# Side-chain replacements in a minibinder against a Mycobacteroides NUDIX hydrolase

The target was a NUDIX hydrolase from Mycobacteroides, possibly a single domain of the full protein. Its site combined helical surface, adjoining strands and loops, and offered both nonpolar and charged side chains. The binder had 68 residues, with an N-terminal loop leading into two helices. All structures and binding outcomes described here are computational predictions, and none was measured in an experiment.

Target sequence: MSFSVGVAGIVINETDVLIIQRADSGTWESSGGVLEHGETFVEGVRREVLEETGVIVDVHELAVCYLNTSKHVVALAFRCTPQSGTPRPGAESLAVQWVPVAEAVARLNPVFAIRVSDALRPSGQPAVCHHDGVTLIDCRPQGR

Starting binder: KIKYNPKLVKALIENYENVIKNLEERLKEKIESGDEDDEDSIKKLKRLIENRKEDLEETKKYYEDLKQ

Computed backbone of the complex, before any changes:
């Protein structure tokens, strides 16, 4: 049995966050996917965001490390800002939108909605969080 | 470091307030049910609420500093 490692980009422009609708589930999420062999975390985030949204990003700090205790997935979410590109769906996304942060939390899959607020914590310190796929178990910022 | 737009920070504050409210309602329901099997989950939920309240206060302080 092994864990998988995922990476996510929480892409912010002013008051908006970039969200995608997953082709496989139809749910709204932040951009992300499984880290490929040979990639650094930054490379994986840039690739997934570009593939899914058409946006090239600057990748900033690690914001949150999530462990899905039920599916054995470690997800690393990074704060990002847009560098270039016009949003468009990719092969694995049905839609890509810039939306106000408040609207994003209402539309995202509940587990992933938490990632937006956690990633935007102003302190900039990363958090370590655990969830079971349905419910957040805990979430602890590391500098507090 | 990314410097946030104040309107985004206000949205975060409102989101934390809503999250805390919902968690406190969930906690109340678990306590009122009286299920012995919930004791560990109640402890974890109380800790989560505490952490979210700290997140809220930190975010409010950041917001006030942006206004200064």
């Amino acid at each position: 049995m092994s864990f998988s490692v995922g990476v996510a980009g929480i892409v912010i422009n002013e008051t908006d966050v970039l969200i995608i609708q997953r082709a496989d589930s139809g749910t709204w999420e932040s951009s992300g996917g499984v880290l490929e062999h040979g990639e650094t975390f930054v490379e994986g985030v840039r690739r997934e965001v570009l593939e899914e949204t058409g946006v090239i990003v600057d990748v900033h700090e690690l914001a949150v490390c999530y462990l899905n205790t039920s599916k054995h997935v470690v997800a690393l979410a990074f704060r990002c800002t847009p560098q270039s590109g016009t949003p468009r769906p990719g092969a694995e996304s049905l839609a890509v939108q810039w939306v106000p942060v408040a609207e994003a939390v209402a539309r995202l899959n509940p587990v992933f909605a938490i990632r937006v607020s956690d990633a935007l914590r102003p302190s900039g310190q990363p958090a370590v969080c655990h969830h079971d796929g349905v419910t957040l178990i805990d979430c602890r910022p590391q500098g507090r | 470091k990314i410097k946030y737009n104040p309107k985004l920070v206000k949205a975060l504050i409102e989101n934390y307030e809503n999250v805390i409210k919902n968690l406190e309602e969930r906690l109340k329901e678990k306590i009122e049910s009286g299920d012995e099997d919930d004791e560990d989950s109640i402890k974890k939920l109380k800790r989560l609420i505490e952490n979210r309240k700290e997140d809220l206060e930190e975010t409010k302080k950041y917001y006030e500093d942006l206004k200064q």

Each step was made on, and compared with, the best design so far, called the template. Residues belong to the binder unless identified as the target's.

## 1. L8F/L48G/R52L

The triple replacement L8F/L48G/R52L ranked far worse than the starting design. In helix 1, L8 had rested against target T15 and V101. In helix 2, L48 had covered target L136 and D138, and R52 had formed a salt bridge with target D118. The variant could not be placed reliably. Added bulk, a helix-weakening glycine and the loss of a charge were all plausible causes.

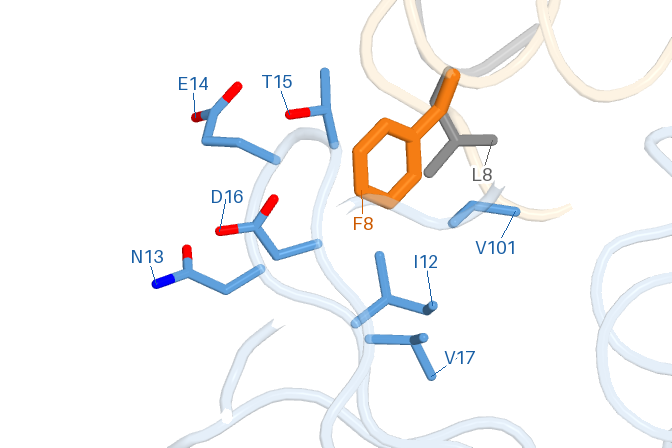
L8F near target T15 and V101, with the variant laid onto the earlier pose, the old side chain gray, the new one orange and target residues blue. Each close-up shows one of several predicted models, with close polar atoms joined by dashes; the discussion ignores those that don't recur across predictions.

## 2. E54K

E54K, in helix 2, was superior by the score and became the template. E54 had made a salt bridge and a backbone hydrogen bond with target R144, whereas lysine only lay against that residue. Elsewhere, N5 gained contact with target E14 and D55 with target R121, while Y16 and N51 lost hydrogen bonds to the target backbone. These contacts did not explain why giving up a complementary charge helped.

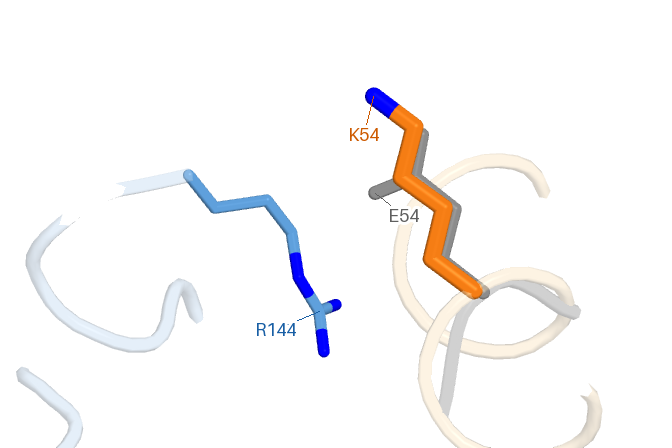
E54K beside target R144.

## 3. I2F

I2F, in the N-terminal loop, produced a predicted loss and was not kept. Isoleucine had touched target H60, R79 and T81. The larger phenylalanine retained these contacts, reached target I12 and made a backbone hydrogen bond to target E61. N5 lost some contact with target E14, but the fuller local packing left the outcome without a clear explanation.

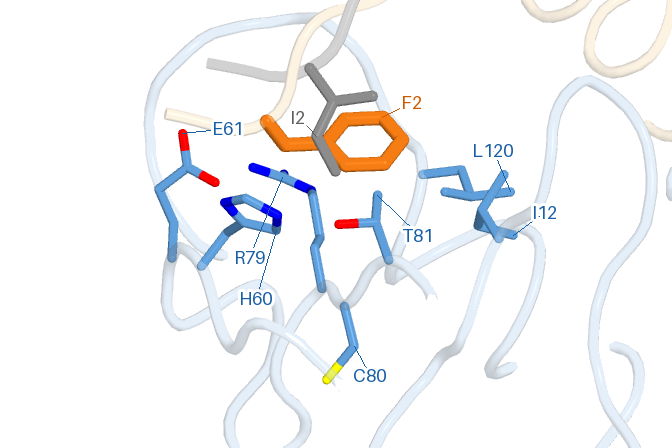
I2F among target I12, H60, E61, R79 and T81.

## 4. I2F/N51Q/K54E

With I2F/N51Q/K54E the ranking was essentially unchanged, and the template stayed. F2 made the contacts seen in step 3 and also reached target L120. In helix 2, position 51 traded a backbone hydrogen bond with target R144 for a side-chain bond to the backbone of target C139, and E54 restored the salt bridge to target R144. N5 let go of target E14 and T15, so gains and losses may have offset each other.

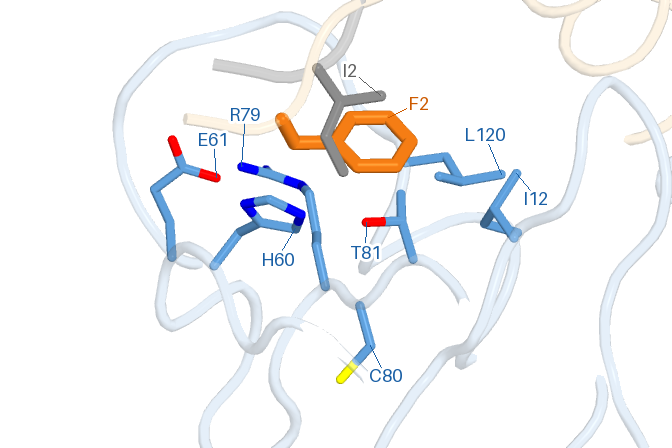
I2F with target I12, H60, R79, T81 and L120.

## 5. R26T

The single replacement R26T, in helix 1, was far inferior by the score and was discarded. Arginine had only grazed target T135, and threonine made no lasting contact. At a distance, I2 lost target H60 and N5 lost target E14. So marginal a contact hardly accounted for the size of the loss. The poor helix propensity of threonine may have contributed.

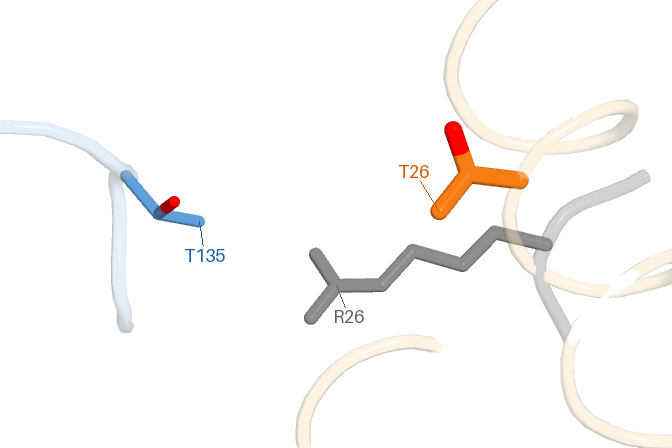
R26T near target T135.

## 6. N51Q

On its own, N51Q caused a large predicted loss and was dropped. The backbone hydrogen bond from position 51 to target R144 disappeared, and the longer amide merely brushed target D138 and C139. I2 also slipped from target H60 and T81. The same replacement had been part of a neutral combination in step 4, where it bonded to target C139, so its effect appeared to depend on the rest of the binder.

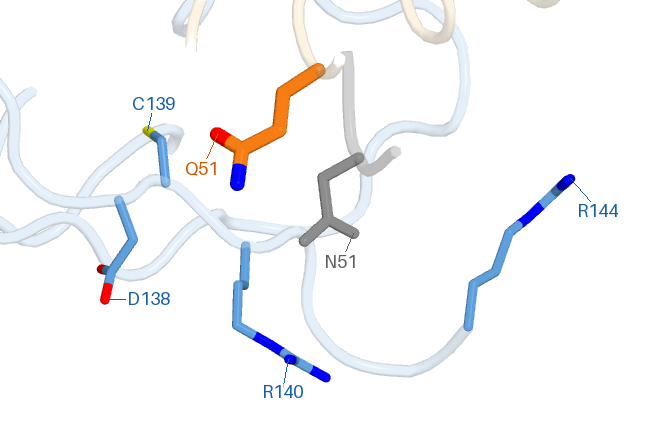
N51Q near target D138, C139 and R144.

## 7. L8R

L8R ranked far worse, leaving the template in place. The leucine had sat against target T15 and V101, and with arginine no dependable binding pose emerged. A long, charged side chain was probably a poor match for the methyl groups of these residues. Together with step 1, this was consistent with a preference for a medium-sized aliphatic residue here, although L8F was never tested alone.

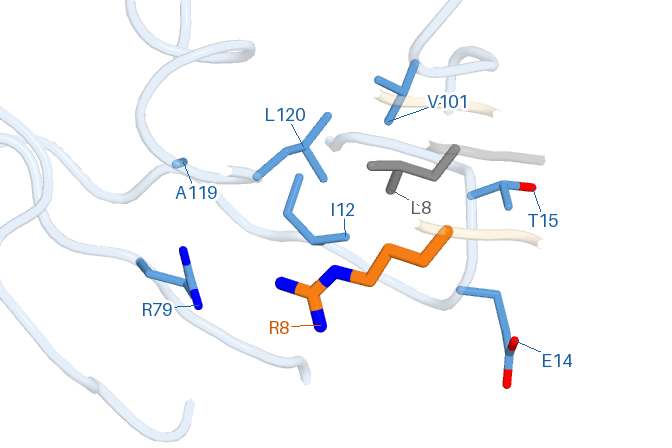
L8R among target I12, E14, T15, V101 and L120.

## 8. I2V/L12Q/Y62R

A large predicted loss followed I2V/L12Q/Y62R, and none of the three was kept. I2 had leaned on target H60, R79 and T81, L12 in helix 1 on target L120, and Y62 in helix 2 on target P122. The variant's position on the target was uncertain. Shortening one side chain and placing polar or charged groups against leucine and proline probably eroded nonpolar packing, but the individual effects could not be separated.

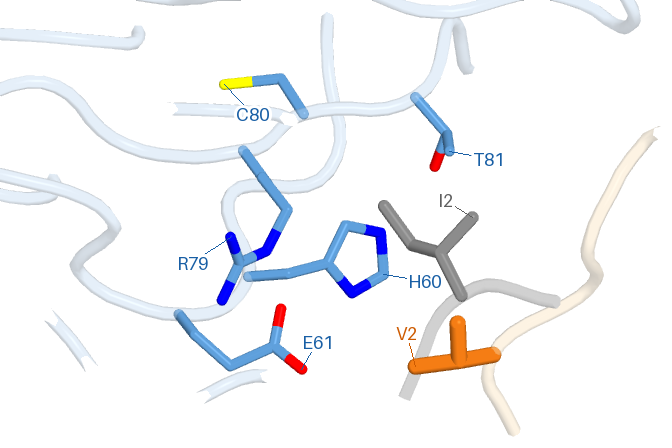
I2V near target H60, R79 and T81, with the variant laid onto the earlier pose.

## 9. N5V/R52E/K54E

N5V/R52E/K54E was inferior by the score and was set aside. In the loop, valine could not reproduce the hydrogen bond from N5 to target E14, and it also lost target T15. Reversing the charge at position 52 turned the salt bridge with target D118 into a meeting of two acids, a likely penalty. E54 regained its salt bridge with target R144, but the combination still fell short.

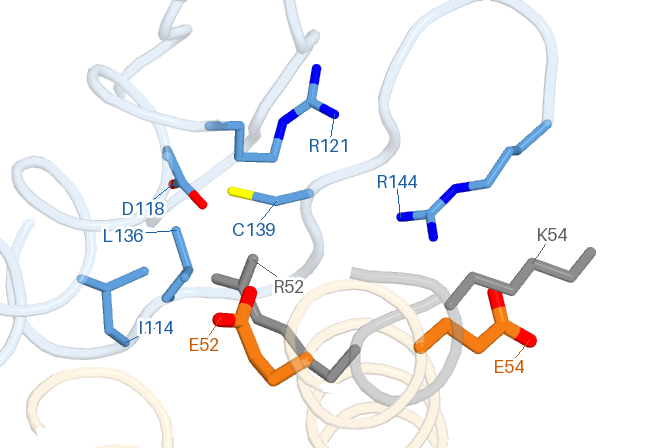
R52E and K54E with target D118, R121 and R144.

## 10. Y4F/K7I/N51P

The Y4F/K7I/N51P variant ranked far worse and was not carried forward. In the loop, Y4 had hydrogen-bonded to the backbone of target L120 and lain against target L120 and P122. K7, in helix 1, had skimmed target T15, and N51 had bonded through its backbone to target R144. No trustworthy complex was obtained. Proline lacks a backbone amide hydrogen and may have disrupted helix 2, though this step did not isolate it.

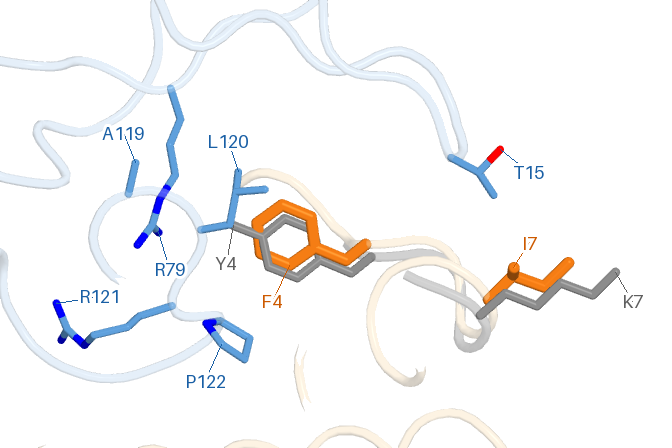
Y4F and K7I near target T15, R79, L120 and P122.

## 11. L48I

L48I gave a predicted loss, so leucine stayed. Both isomers contacted target L136 and D138, although in the variant the distant N5 detached from target E14 and T15. The local contacts did not distinguish the two. Isoleucine branches closer to the backbone, which may have suited helix 2 less well or subtly altered its seating.

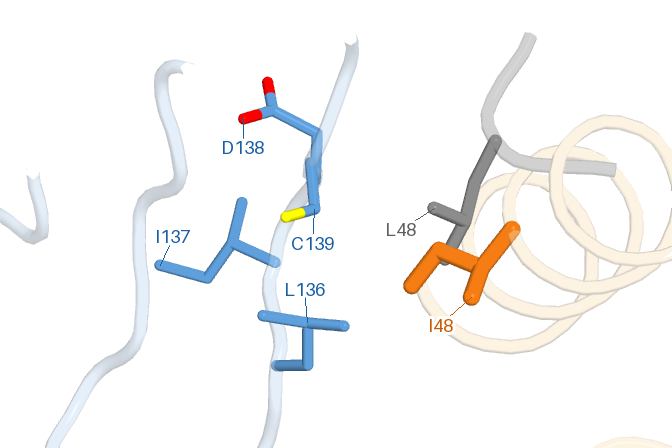
L48I against target L136 and D138.

## 12. K1E/R52K/K54H

By the score, K1E/R52K/K54H was far inferior, and the template was retained. K1, at the start of the loop, had lightly touched target E61, and glutamate put a like charge beside it. K52 kept the salt bridge with target D118 and added contact with target I114 and C139, while H54 scarcely reached target R144. I2 lost target H60 and T81. Repulsion at the N-terminus was one possible cause.

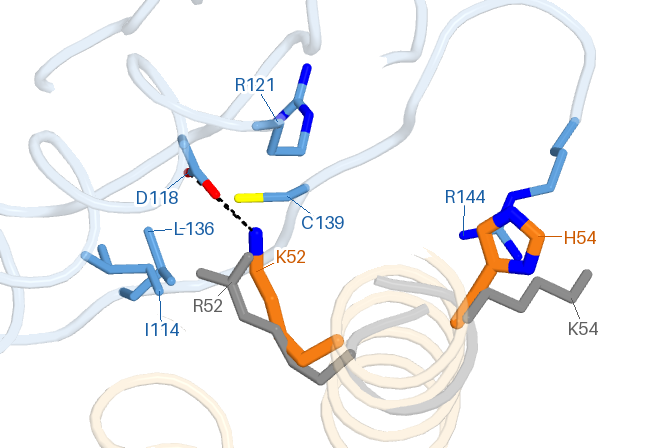
R52K and K54H with target I114, D118, C139 and R144.

## 13. I2F/L12I/R52K

I2F/L12I/R52K ranked better and was adopted as the template. F2 extended the isoleucine's contacts to target I12 and L120 and made a backbone hydrogen bond to target E61. The binder's I12 met target L120, as leucine had. K52 preserved the salt bridge with target D118, bonded to the backbone of target C139 and no longer sat close to the like-charged target R121. N5 again released target E14 and T15.

Since I2F alone had ranked worse and R52K had been part of a losing set, the gain could be assigned only to the combination.

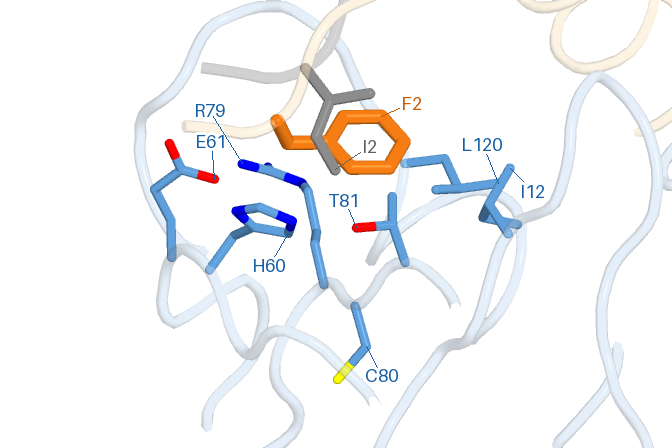
I2F surrounded by target I12, H60, E61, R79, T81 and L120.

## 14. F2Y/A11K/R26Y

F2Y/A11K/R26Y led to a large predicted loss and was rejected, with no well-defined pose to inspect. F2Y added a hydroxyl to the ring lying by target I12 and L120. A11K put a long, charged side chain where alanine in helix 1 had met target V101, and R26Y removed the arginine near target T135. Crowding or burial of polar groups may have been responsible, and replacing R26 had already proved costly in step 5.

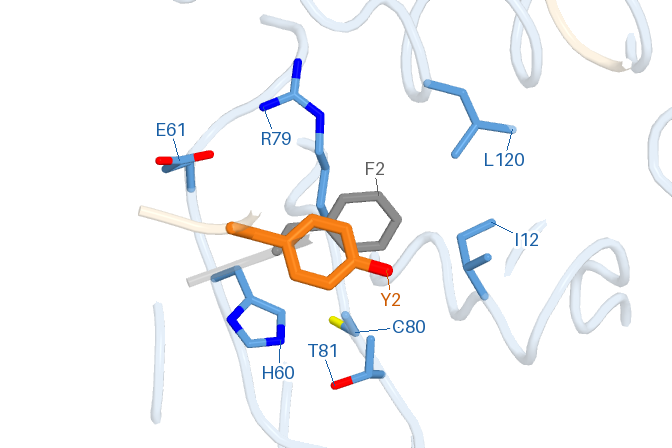
F2Y near target I12, H60, R79, T81 and L120.

## 15. F2D/K7E/K54L

F2D/K7E/K54L ranked worse and was not retained. The small, charged aspartate held none of the contacts that F2 had made. E7 only brushed target T15, against which lysine had rested, while L54 made firmer contact with target R144 than lysine had. Y4 also lost its hydrogen bonds to target R79, L120 and R121. Weaker predicted anchoring of the loop probably outweighed any benefit in helix 2.

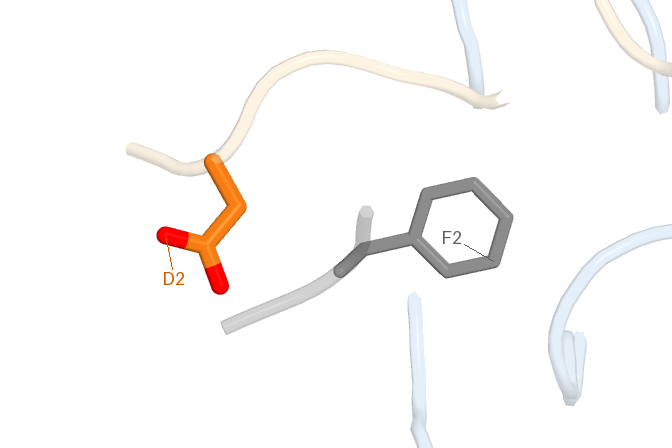
F2D, with the old binder laid onto the new pose and no target residue close enough to be drawn.

## 16. Y4F

Y4F alone scored about level with the template, which was kept. Removing the hydroxyl eliminated hydrogen bonds to target R79 and the backbone of target L120 and R121. The ring nevertheless contacted all of these residues and target P122, and D55 and E58 in helix 2 gained salt bridges with target R121. The hydroxyl thus seemed dispensable here, which also made Y4F a less likely cause of the loss in step 10.

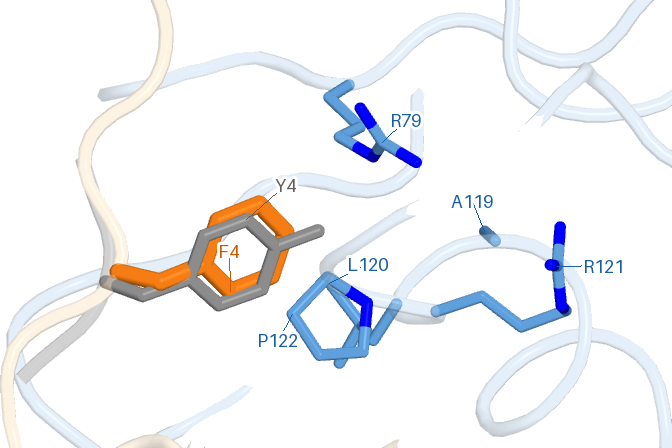
Y4F against target R79, L120, R121 and P122.

## 17. Y16F/K44S/Y62F

Y16F/K44S/Y62F brought a predicted gain and became the template. In helix 1, Y16 had hydrogen-bonded to target D118 and the backbone of target S117, whereas F16 lay against target S117 and R121 without those bonds. In helix 2, K44 had hardly reached target I137, but the shorter S44 bonded to the backbone of target V134 and touched target T135. F62 kept the ring contact with target P122. Closer seating of helix 2 may have helped, although no replacement was tested separately.

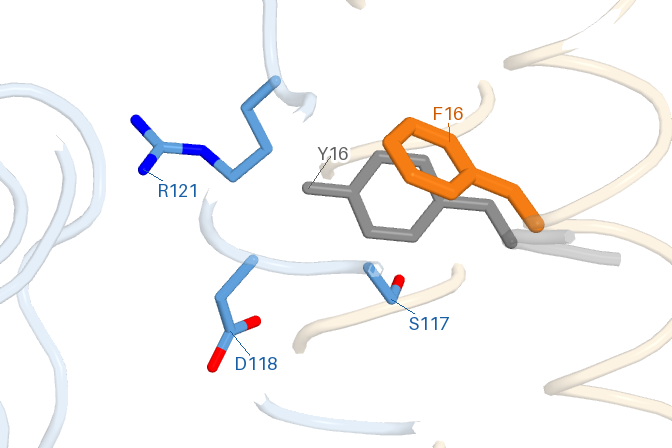
Y16F with target S117, D118 and R121.

## The best design and what the predictions favored

The design from step 17 was the best overall. It carried I2F/L12I/Y16F/K44S/R52K/E54K/Y62F, ranked far better than the start and had a confidently predicted interface.

Final binder: KFKYNPKLVKAIIENFENVIKNLEERLKEKIESGDEDDEDSIKSLKRLIENKKKDLEETKKFYEDLKQ

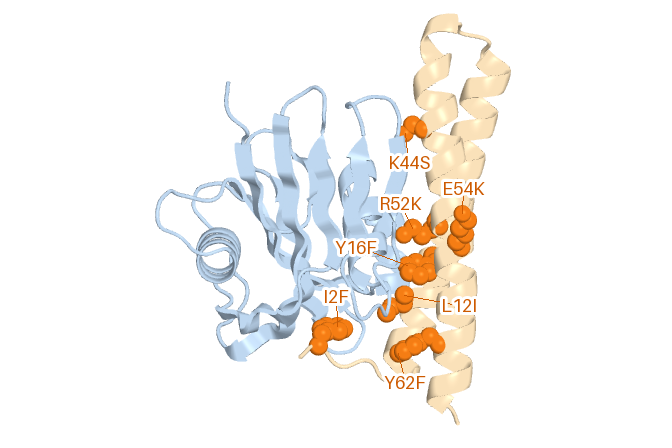
The final complex, with the target pale blue, the binder pale orange and side chains that differ from the start shown as orange spheres.

The predictions favored a largely nonpolar face along the loop and helix 1. F2 covered target I12, H60, R79 and T81, though it improved on isoleucine only in combination. Aliphatic residues suited position 8, by target I12 and T15, and position 12, by target L120. Aromatic rings at positions 4 and 62 met target P122, and another at 16 met target S117 and R121. None of these rings appeared to need a hydroxyl.

Along helix 2, the favored pattern was serine at 44 by the backbone of target V134, leucine at 48 against target L136 and a positive residue at 52 facing target D118. The acidic D55 and E58 paired with target R121 and R144, respectively, although lysine was preferred to glutamate at 54.

The clearest changes to avoid were L8R, R26T, L48I and N51Q, each a predicted loss when made alone. Combined replacements also argued, less directly, against acids facing target E61 or D118, polar or charged groups at positions 2, 11 and 12, and glycine or proline within helix 2.